The target was thiamine-phosphate pyrophosphorylase from Alphaproteobacteria.

Target sequence: MKLDPFYLIVDNADWVERLVPLGIKLIQLRMKNKNIEIINHHIKRAKNICDKFGAQLVINDYWKIAIDEKCDFIHLGQEDLCNADIPAIRKNGIKFGLSTHDEHELDISMSVSPEYIALGPIYPTILKK

Starting minibinder: MTAEEFIERFIDRAADYADPEEPEIPAIVIIEVPASDSDDPDEVPVTMTLSVAVPLRPGMTRRELEERAERAAERFLRLDREYEERRRRQ

Backbone model:
């Protein structure tokens, strides 16, 4: 699979619906500290728009919902990886990428054979106005 | 500048950030756009965090992966800085 060189992360489906029609080809929905029914609703909306425009949606963490909603790509942090059922994810044809922040996490991540390994943040963090 | 305007500028340039010597392992810039509580369209708190996602290939070593990630990050930072400098002069 070829990943687009511009990988956008947003924290709600409203952004997915606004930005994907502009030409985004790779977008992660990353929702933290929200009610699970709300997250499920946002995933459904995001998948619908991404399917319509041919964009690759990536679901952060919530692999059970990704299975239920037939998403095909997720992203896991190291803590998420520890809690995820990797065999179930693979059985359902779901690809995944992993975050790493140091060489130890990188070694662990390479041993699991994800689709990609994210290294970062490298820096600087830039807030644009 | 709205989040849409900011993002469209990157969409227009996305192919330029790819390393032509490594087309199968593109530089992947991760930009986070949090929900905004601001009513001011010119004050969108778009956070740009540079991370590189390297597709993993059979036989790739840790050193090779790190080298490709570093090269991609350096390319992105150089091109983004050059773009911003030219934009400010106009």
């Amino acid at each position: 699979m070829k990943l687009d060189p511009f990988y956008l992360i947003v924290d709600n489906a409203d952004w997915v619906e606004r930005l994907v029609p502009l030409g985004i080809k790779l977008i992660q929905l990353r929702m933290k500290n929200k009610n699970i029914e709300i997250i499920n609703h946002h995933i459904k909306r995001a998948k619908n728009i991404c399917d319509k425009f041919g964009a690759q949606l990536v679901i952060n963490d919530y692999w059970k919902i990704a299975i239920d909603e037939k998403c095909d790509f997720i992203h896991l942090g190291q803590e998420d990886l520890c809690n995820a059922d990797i065999p179930a994810i693979r059985k359902n044809g779901i690809k995944f990428g992993l975050s790493t922040h140091d060489e130890h996490e990188l070694d662990i991540s390479m041993s699991v054979s994800p689709e990609y390994i994210a290294l970062g943040p490298i820096y600087p963090t830039i807030l644009k106005k | 500048m709205t989040a849409e305007e900011f993002i469209e500028r990157f969409i227009d340039r996305a192919a330029d950030y790819a390393d032509p010597e490594e087309p199968e392992i593109p530089a992947i810039v991760i930009i986070e756009v949090p929900a905004s509580d601001s009513d001011d369209p010119d004050e969108v708190p778009v956070t740009m965090t540079l991370s590189v996602a390297v597709p993993l290939r059979p036989g790739m070593t840790r050193r090779e992966l790190e080298e490709r990630a570093e090269r991609a990050a350096e390319r992105f930072l150089r091109l983004d800085r050059e773009y911003e400098e030219r934009r400010r002069r106009q």

All structures and outcomes here were predicted by a model, not measured, and real binding may differ.

## Mutant 1

The binder's substitutions were I to L at position 7, E to H at 32 and L to V at 56. The original residues contacted, respectively, the target's F6, L8, L19 and I24; its I9; and its M110, S113, P114, E115 and I117. Relative to the parent sequence, predicted binding persisted about unchanged, so the parent stayed. Binder L7 touched fewer residues and H32 still met target I9. Binder V56 lost target M110 but kept its backbone bond to E115, perhaps explaining the tolerance.

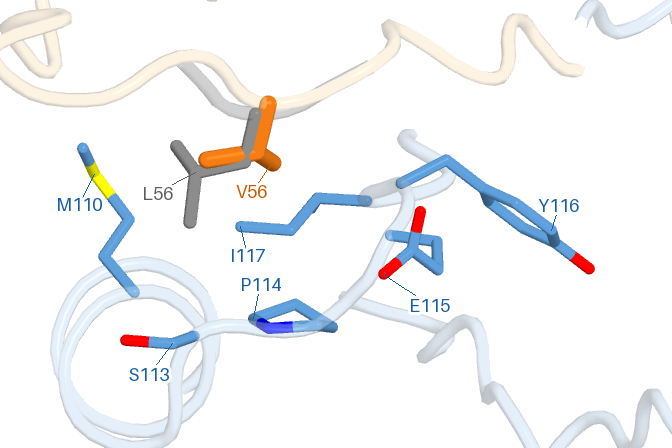
L to V at position 56 beside target M110 and S113 to I117, with the old side chain gray, the new orange and target residues blue. Here and below, any dashes link polar atoms that lie close in one sampled model; some don't hold up in repeat predictions, and the text doesn't count them.

## Mutant 2

This mutant combined E to L at position 8, I to P at 28 and I to R at 31. Binder E8 had touched target L22, and the two strand isoleucines had covered target L3 and P5 to I9. The substitutions lowered predicted affinity and were dropped. Binder P28 made no lasting contact, while R31 lost its backbone bonds and approached the target's like-charged R30. Either could have disrupted strand pairing.

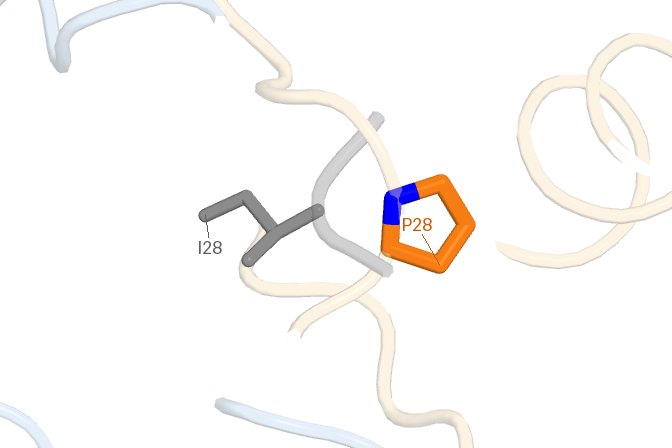
I to P at position 28, with no target residue near enough to draw.

## Mutant 3

Next came F to Y at position 6, I to L at 11 and P to L at 34. The old residues met, respectively, target K128; target F6 and L22 to I24; and target W15. With these applied, modelled binding held steady, and the parent remained. Binder L11 preserved its contacts, as suits a similar hydrophobic residue. Binder Y6 moved to target L127, and L34 lost the backbone bond to W15.

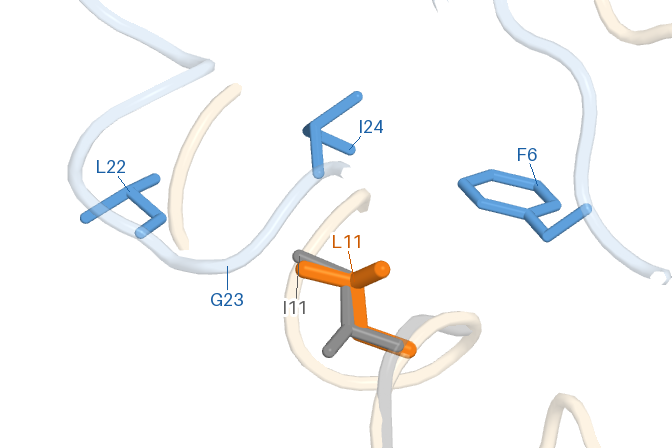
I to L at position 11 beside target F6, L22, G23 and I24.

## Mutant 4

The substitutions were I to Q at position 7, I to V at 31 and T to I at 49. Binder I7 had rested on the hydrophobic patch around target L8 and L19, I31 had paired with target Y7 and I9, and T49 had touched target P121. Following these, the binder was predicted to bind more tightly and became the parent sequence. Binder Q7 hydrogen-bonded to the backbone of target L22, while V31 and I49 kept their contacts. Binder F6 now reached target L8 and L19, and Y17 reached target F6, so helix repacking may have helped.

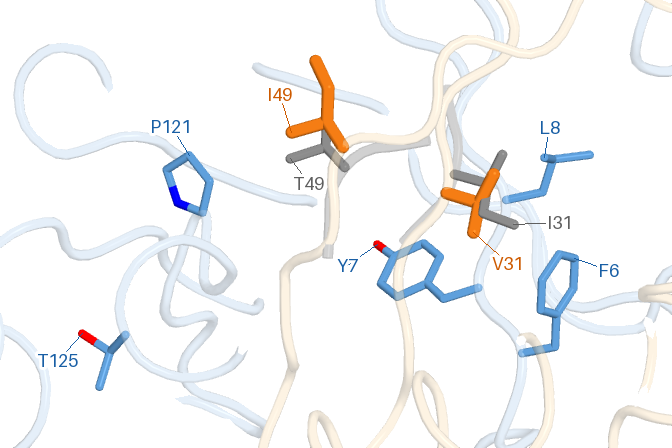
I to V at position 31 and T to I at 49, with target F6, Y7, L8, P121 and T125.

## Mutant 5

This mutant carried E to R at position 32 and L to I at 50. In the parent, E32 touched target I9 and formed a salt bridge with R30, while L50 made a backbone bond to target I122. Predicted binding was on par with the parent, which stayed. The I9 contact and backbone bond survived. Reversing the charge beside target R30 was tolerated, suggesting the salt bridge contributed little.

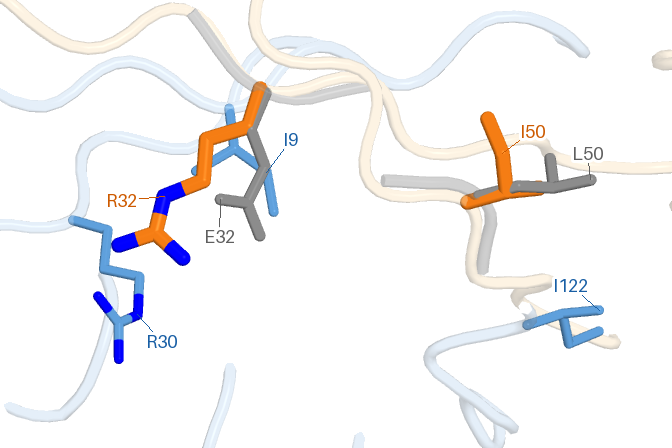
E to R at position 32 and L to I at 50, with target I9, R30 and I122.

## Mutant 6

The binder was changed by D to V at position 40, which had no lasting contact, and S to G at 51, which grazed target L119 to P121. No net effect on binding was predicted, and neither was kept. Both new residues remained peripheral, probably with little to gain or lose.

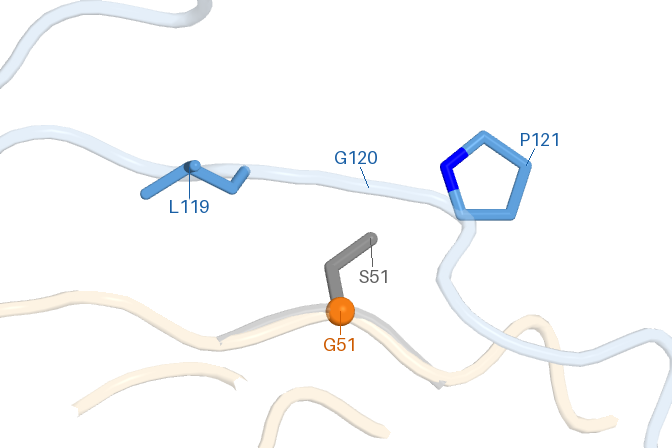
S to G at position 51 beside target L119, G120 and P121.

## Mutant 7

The substitutions were V to W at position 31, E to Y at 32 and L to S at 77. The first two sites had lain along target F6 to I9, while the third had no stable contact. Predicted binding deteriorated sharply, and the mutant was discarded. The binder shifted, putting W31 on target Y123 and Y32 on P121, and losing backbone bonds to Y7 and I9. The added bulk probably did not fit the paired strand.

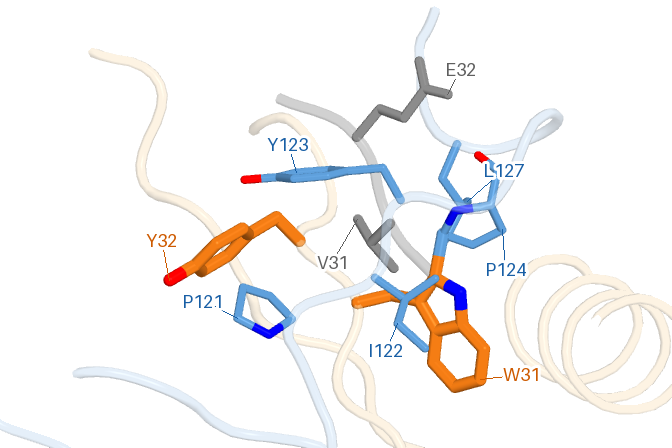
V to W at position 31 and E to Y at 32, with target P121 to P124 and L127.

## Mutant 8

Here the binder took V to E at position 33, E to D at 74 and L to V at 77. Only V33 had been engaged, through a backbone bond to target I9 and packing against W15. The combination lowered predicted affinity and was dropped. Binder E33 gave up both contacts, bonding to target N12 but sitting near the acidic D11. That loss and repulsion apparently outweighed new contacts from binder D74 and V77 to target Y123.

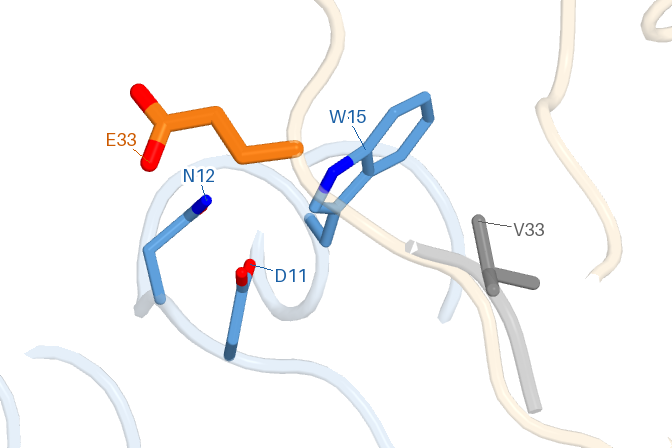
V to E at position 33 beside target D11, N12 and W15.

## Mutant 9

This mutant paired P to V at position 41 with V to I at 52. The old residues had made backbone bonds to target R18 and L119, respectively, and V52 also touched I122. Binding was expected to remain much the same, so the parent stayed. Packing against target I122 diminished, but both backbone bonds survived and probably mattered more.

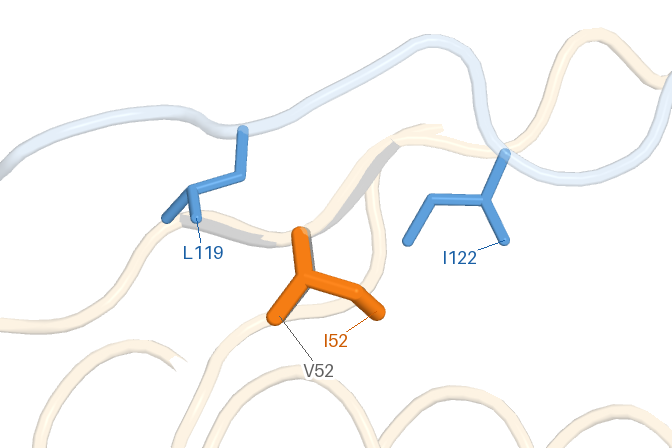
V to I at position 52 beside target L119 and I122.

## Mutant 10

The substitutions were A to V at position 53, which touched target Y116, and L to F at 56, which lay between target M110 and I117 and bonded to the E115 backbone. Afterwards, the binder was predicted to bind far less tightly, and both were dropped. It shifted, V53 moved to target P5, and F56 lost the backbone bond. Either larger side chain could have crowded this strand pairing.

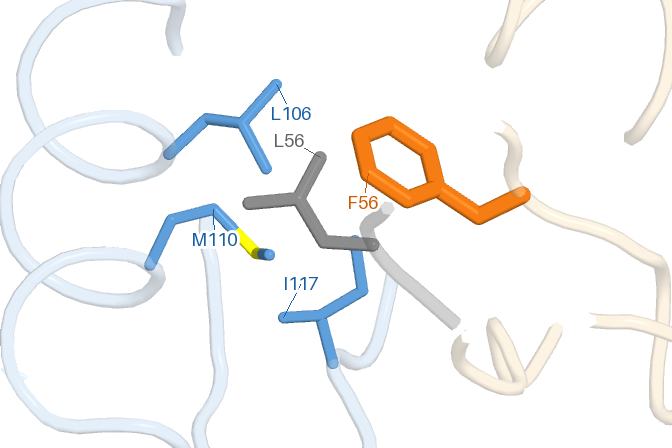
L to F at position 56 beside target L106, M110 and I117.

## Mutant 11

This mutant had Q to Y at position 7 and E to I at 66. Binder Q7 had bonded to target L22, and E66 had touched target L106 near the acidic E103. Modelled binding was comparable to that of the parent, which was retained. Binder Y7 only brushed target L22, while I66 kept the L106 contact without the repulsion. The effects may have been small or offsetting.

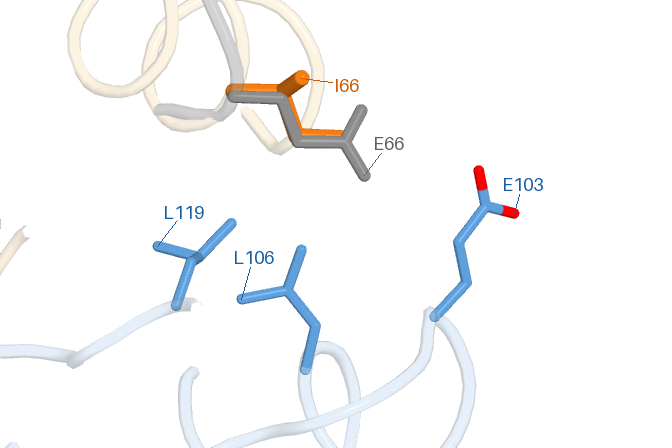
E to I at position 66 beside target E103, L106 and L119.

## Mutant 12

The binder was changed by I to A at position 28, which touched target L3 and Y7, and M to G at 48, which by now had no stable contact. Enhanced binding was predicted, and this became the parent sequence. Binder A28 reached target P5 as well, G48 grazed L127, and binder V33 and A53 gained target V10 and Y7, respectively. Alanine may have let the strand settle closer while keeping the backbone NH that proline lacks, though its effect was not isolated.

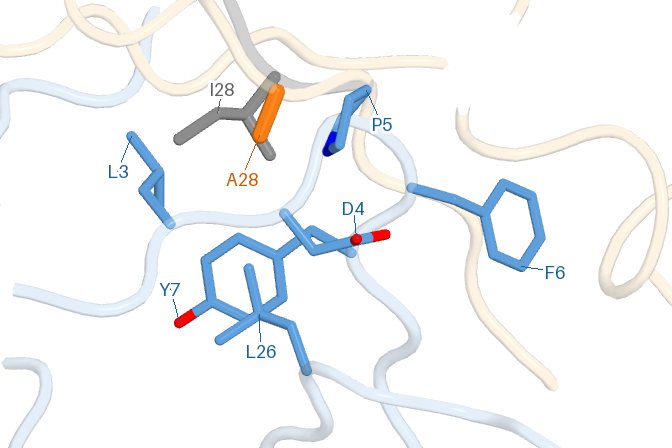
I to A at position 28 beside target L3 to Y7 and L26.

## Mutant 13

The substitutions were A to F at position 15, S to N at 36 and A to S at 53. The first two sites had grazed target P5 and D11, while A53 nestled against target Y7 and Y116. Predicted binding deteriorated greatly, and the parent stayed. The binder docked differently, with F15 and N36 disengaged and S53 on target L3 and P5. The aromatic site may prefer a small nonpolar residue, but the contacts did not single out a cause.

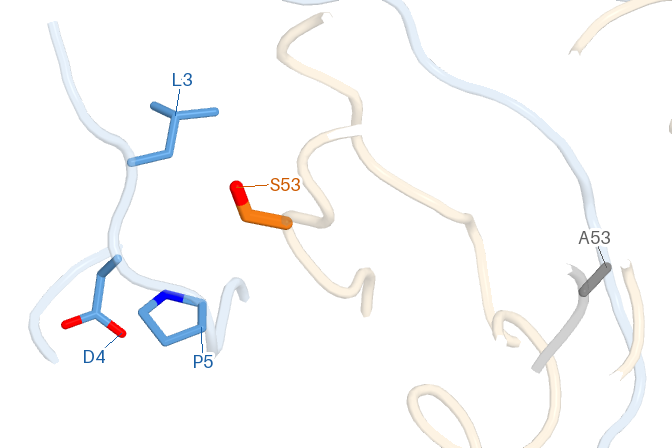
A to S at position 53 beside target L3, D4 and P5.

## Mutant 14

This mutant combined V to L at position 29, A to E at 35 and E to L at 43. Binder V29 had made backbone bonds to target P5 and Y7, A35 had grazed D11, and E43 had grazed W15 and R18. The set lowered predicted affinity and was dropped. Binder L29 kept its bonds and L43 stayed peripheral. Possible causes were repulsion between binder E35 and target D11, and binder Y17 and F76 leaving target F6.

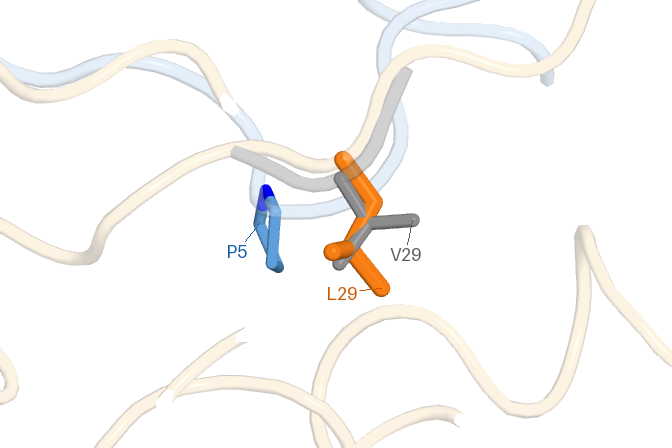
V to L at position 29 beside target P5.

## Mutant 15

Next were I to Y at position 11, I to L at 25 and A to K at 53. The old residues met, respectively, target L22 to I24; target M1 and L3, lightly; and target Y7 and Y116. With these applied, modelled binding weakened greatly, and the parent stayed. No reliable binding arrangement emerged, so new contacts could not be read. Crowding by binder K53 or Y11 was plausible.

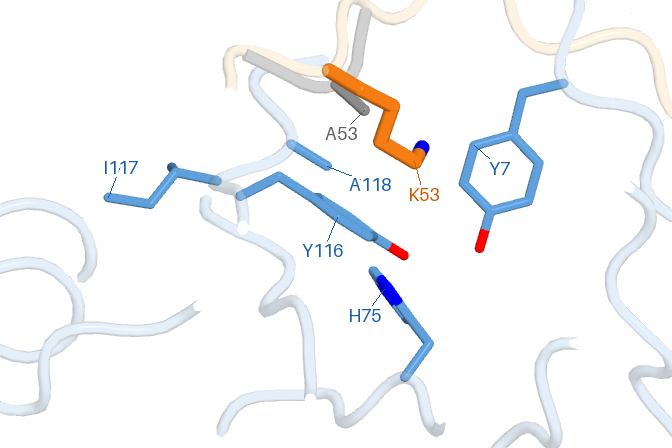
A to K at position 53 beside target Y7, H75 and Y116 to A118.

## Mutant 16

The loop substitutions were S to G at position 36, P to E at 45 and V to L at 46. Binder S36 had grazed target D11, P45 had touched target W15, and V46 had no lasting contact. Following these, the binder was predicted to bind more tightly, and all were kept. Binder G36 made a backbone bond to target D11, L46 reached L127, and E45 disengaged. Glycine's flexibility and leucine's reach may both have helped.

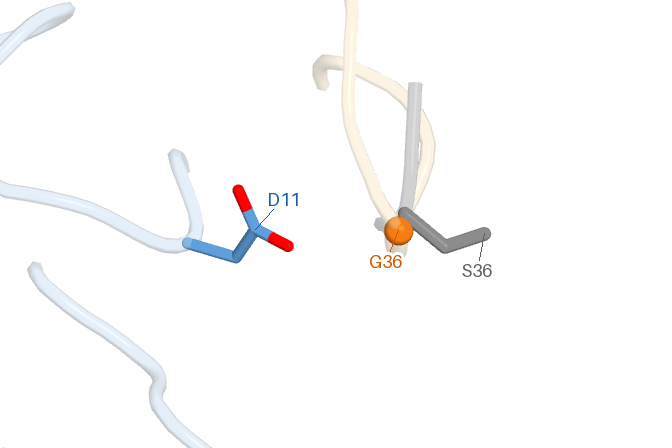
S to G at position 36 beside target D11.

## What the predictions favored

Mutant 16, which also carried the substitutions of mutants 4 and 12, was the best design and was predicted to bind far better than the start.

Final sequence: MTAEEFQERFIDRAADYADPEEPEIPAAVIVEVPAGDSDDPDEVELTGILSVAVPLRPGMTRRELEERAERAAERFLRLDREYEERRRRQ

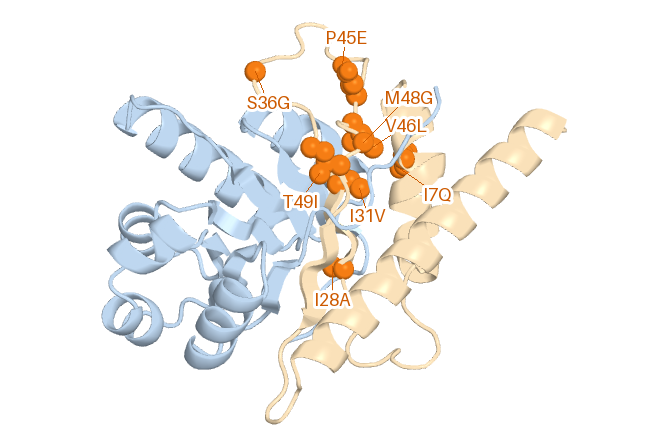
The final complex, with the target pale blue, the binder pale orange and side chains differing from the start as orange spheres.

Backbone pairing carried the modelled interface: binder 29, 31 and 33 with target P5, Y7 and I9, and binder 50, 52, 54 and 56 with target I122, L119, I117 and E115. The predictions favored compact nonpolar residues here, with alanine at 28 and 53, valine at 31 and 33, and leucine or valine at 56.

Around this core, they favored binder aromatics at 6, 10, 17 and 76 against target F6, and isoleucine or leucine at 11. A flexible G36 and hydrophobic L46 suited the loop. Binder R62 paired with target E103 and D107 but was never varied, while positions 7, 32 and 66 tolerated varied chemistry.

The predictions argued against proline at 28, bulk or charge at 31, replacing A53, and acidic residues near target D11. Each came with other substitutions, so these cautions remained inferences.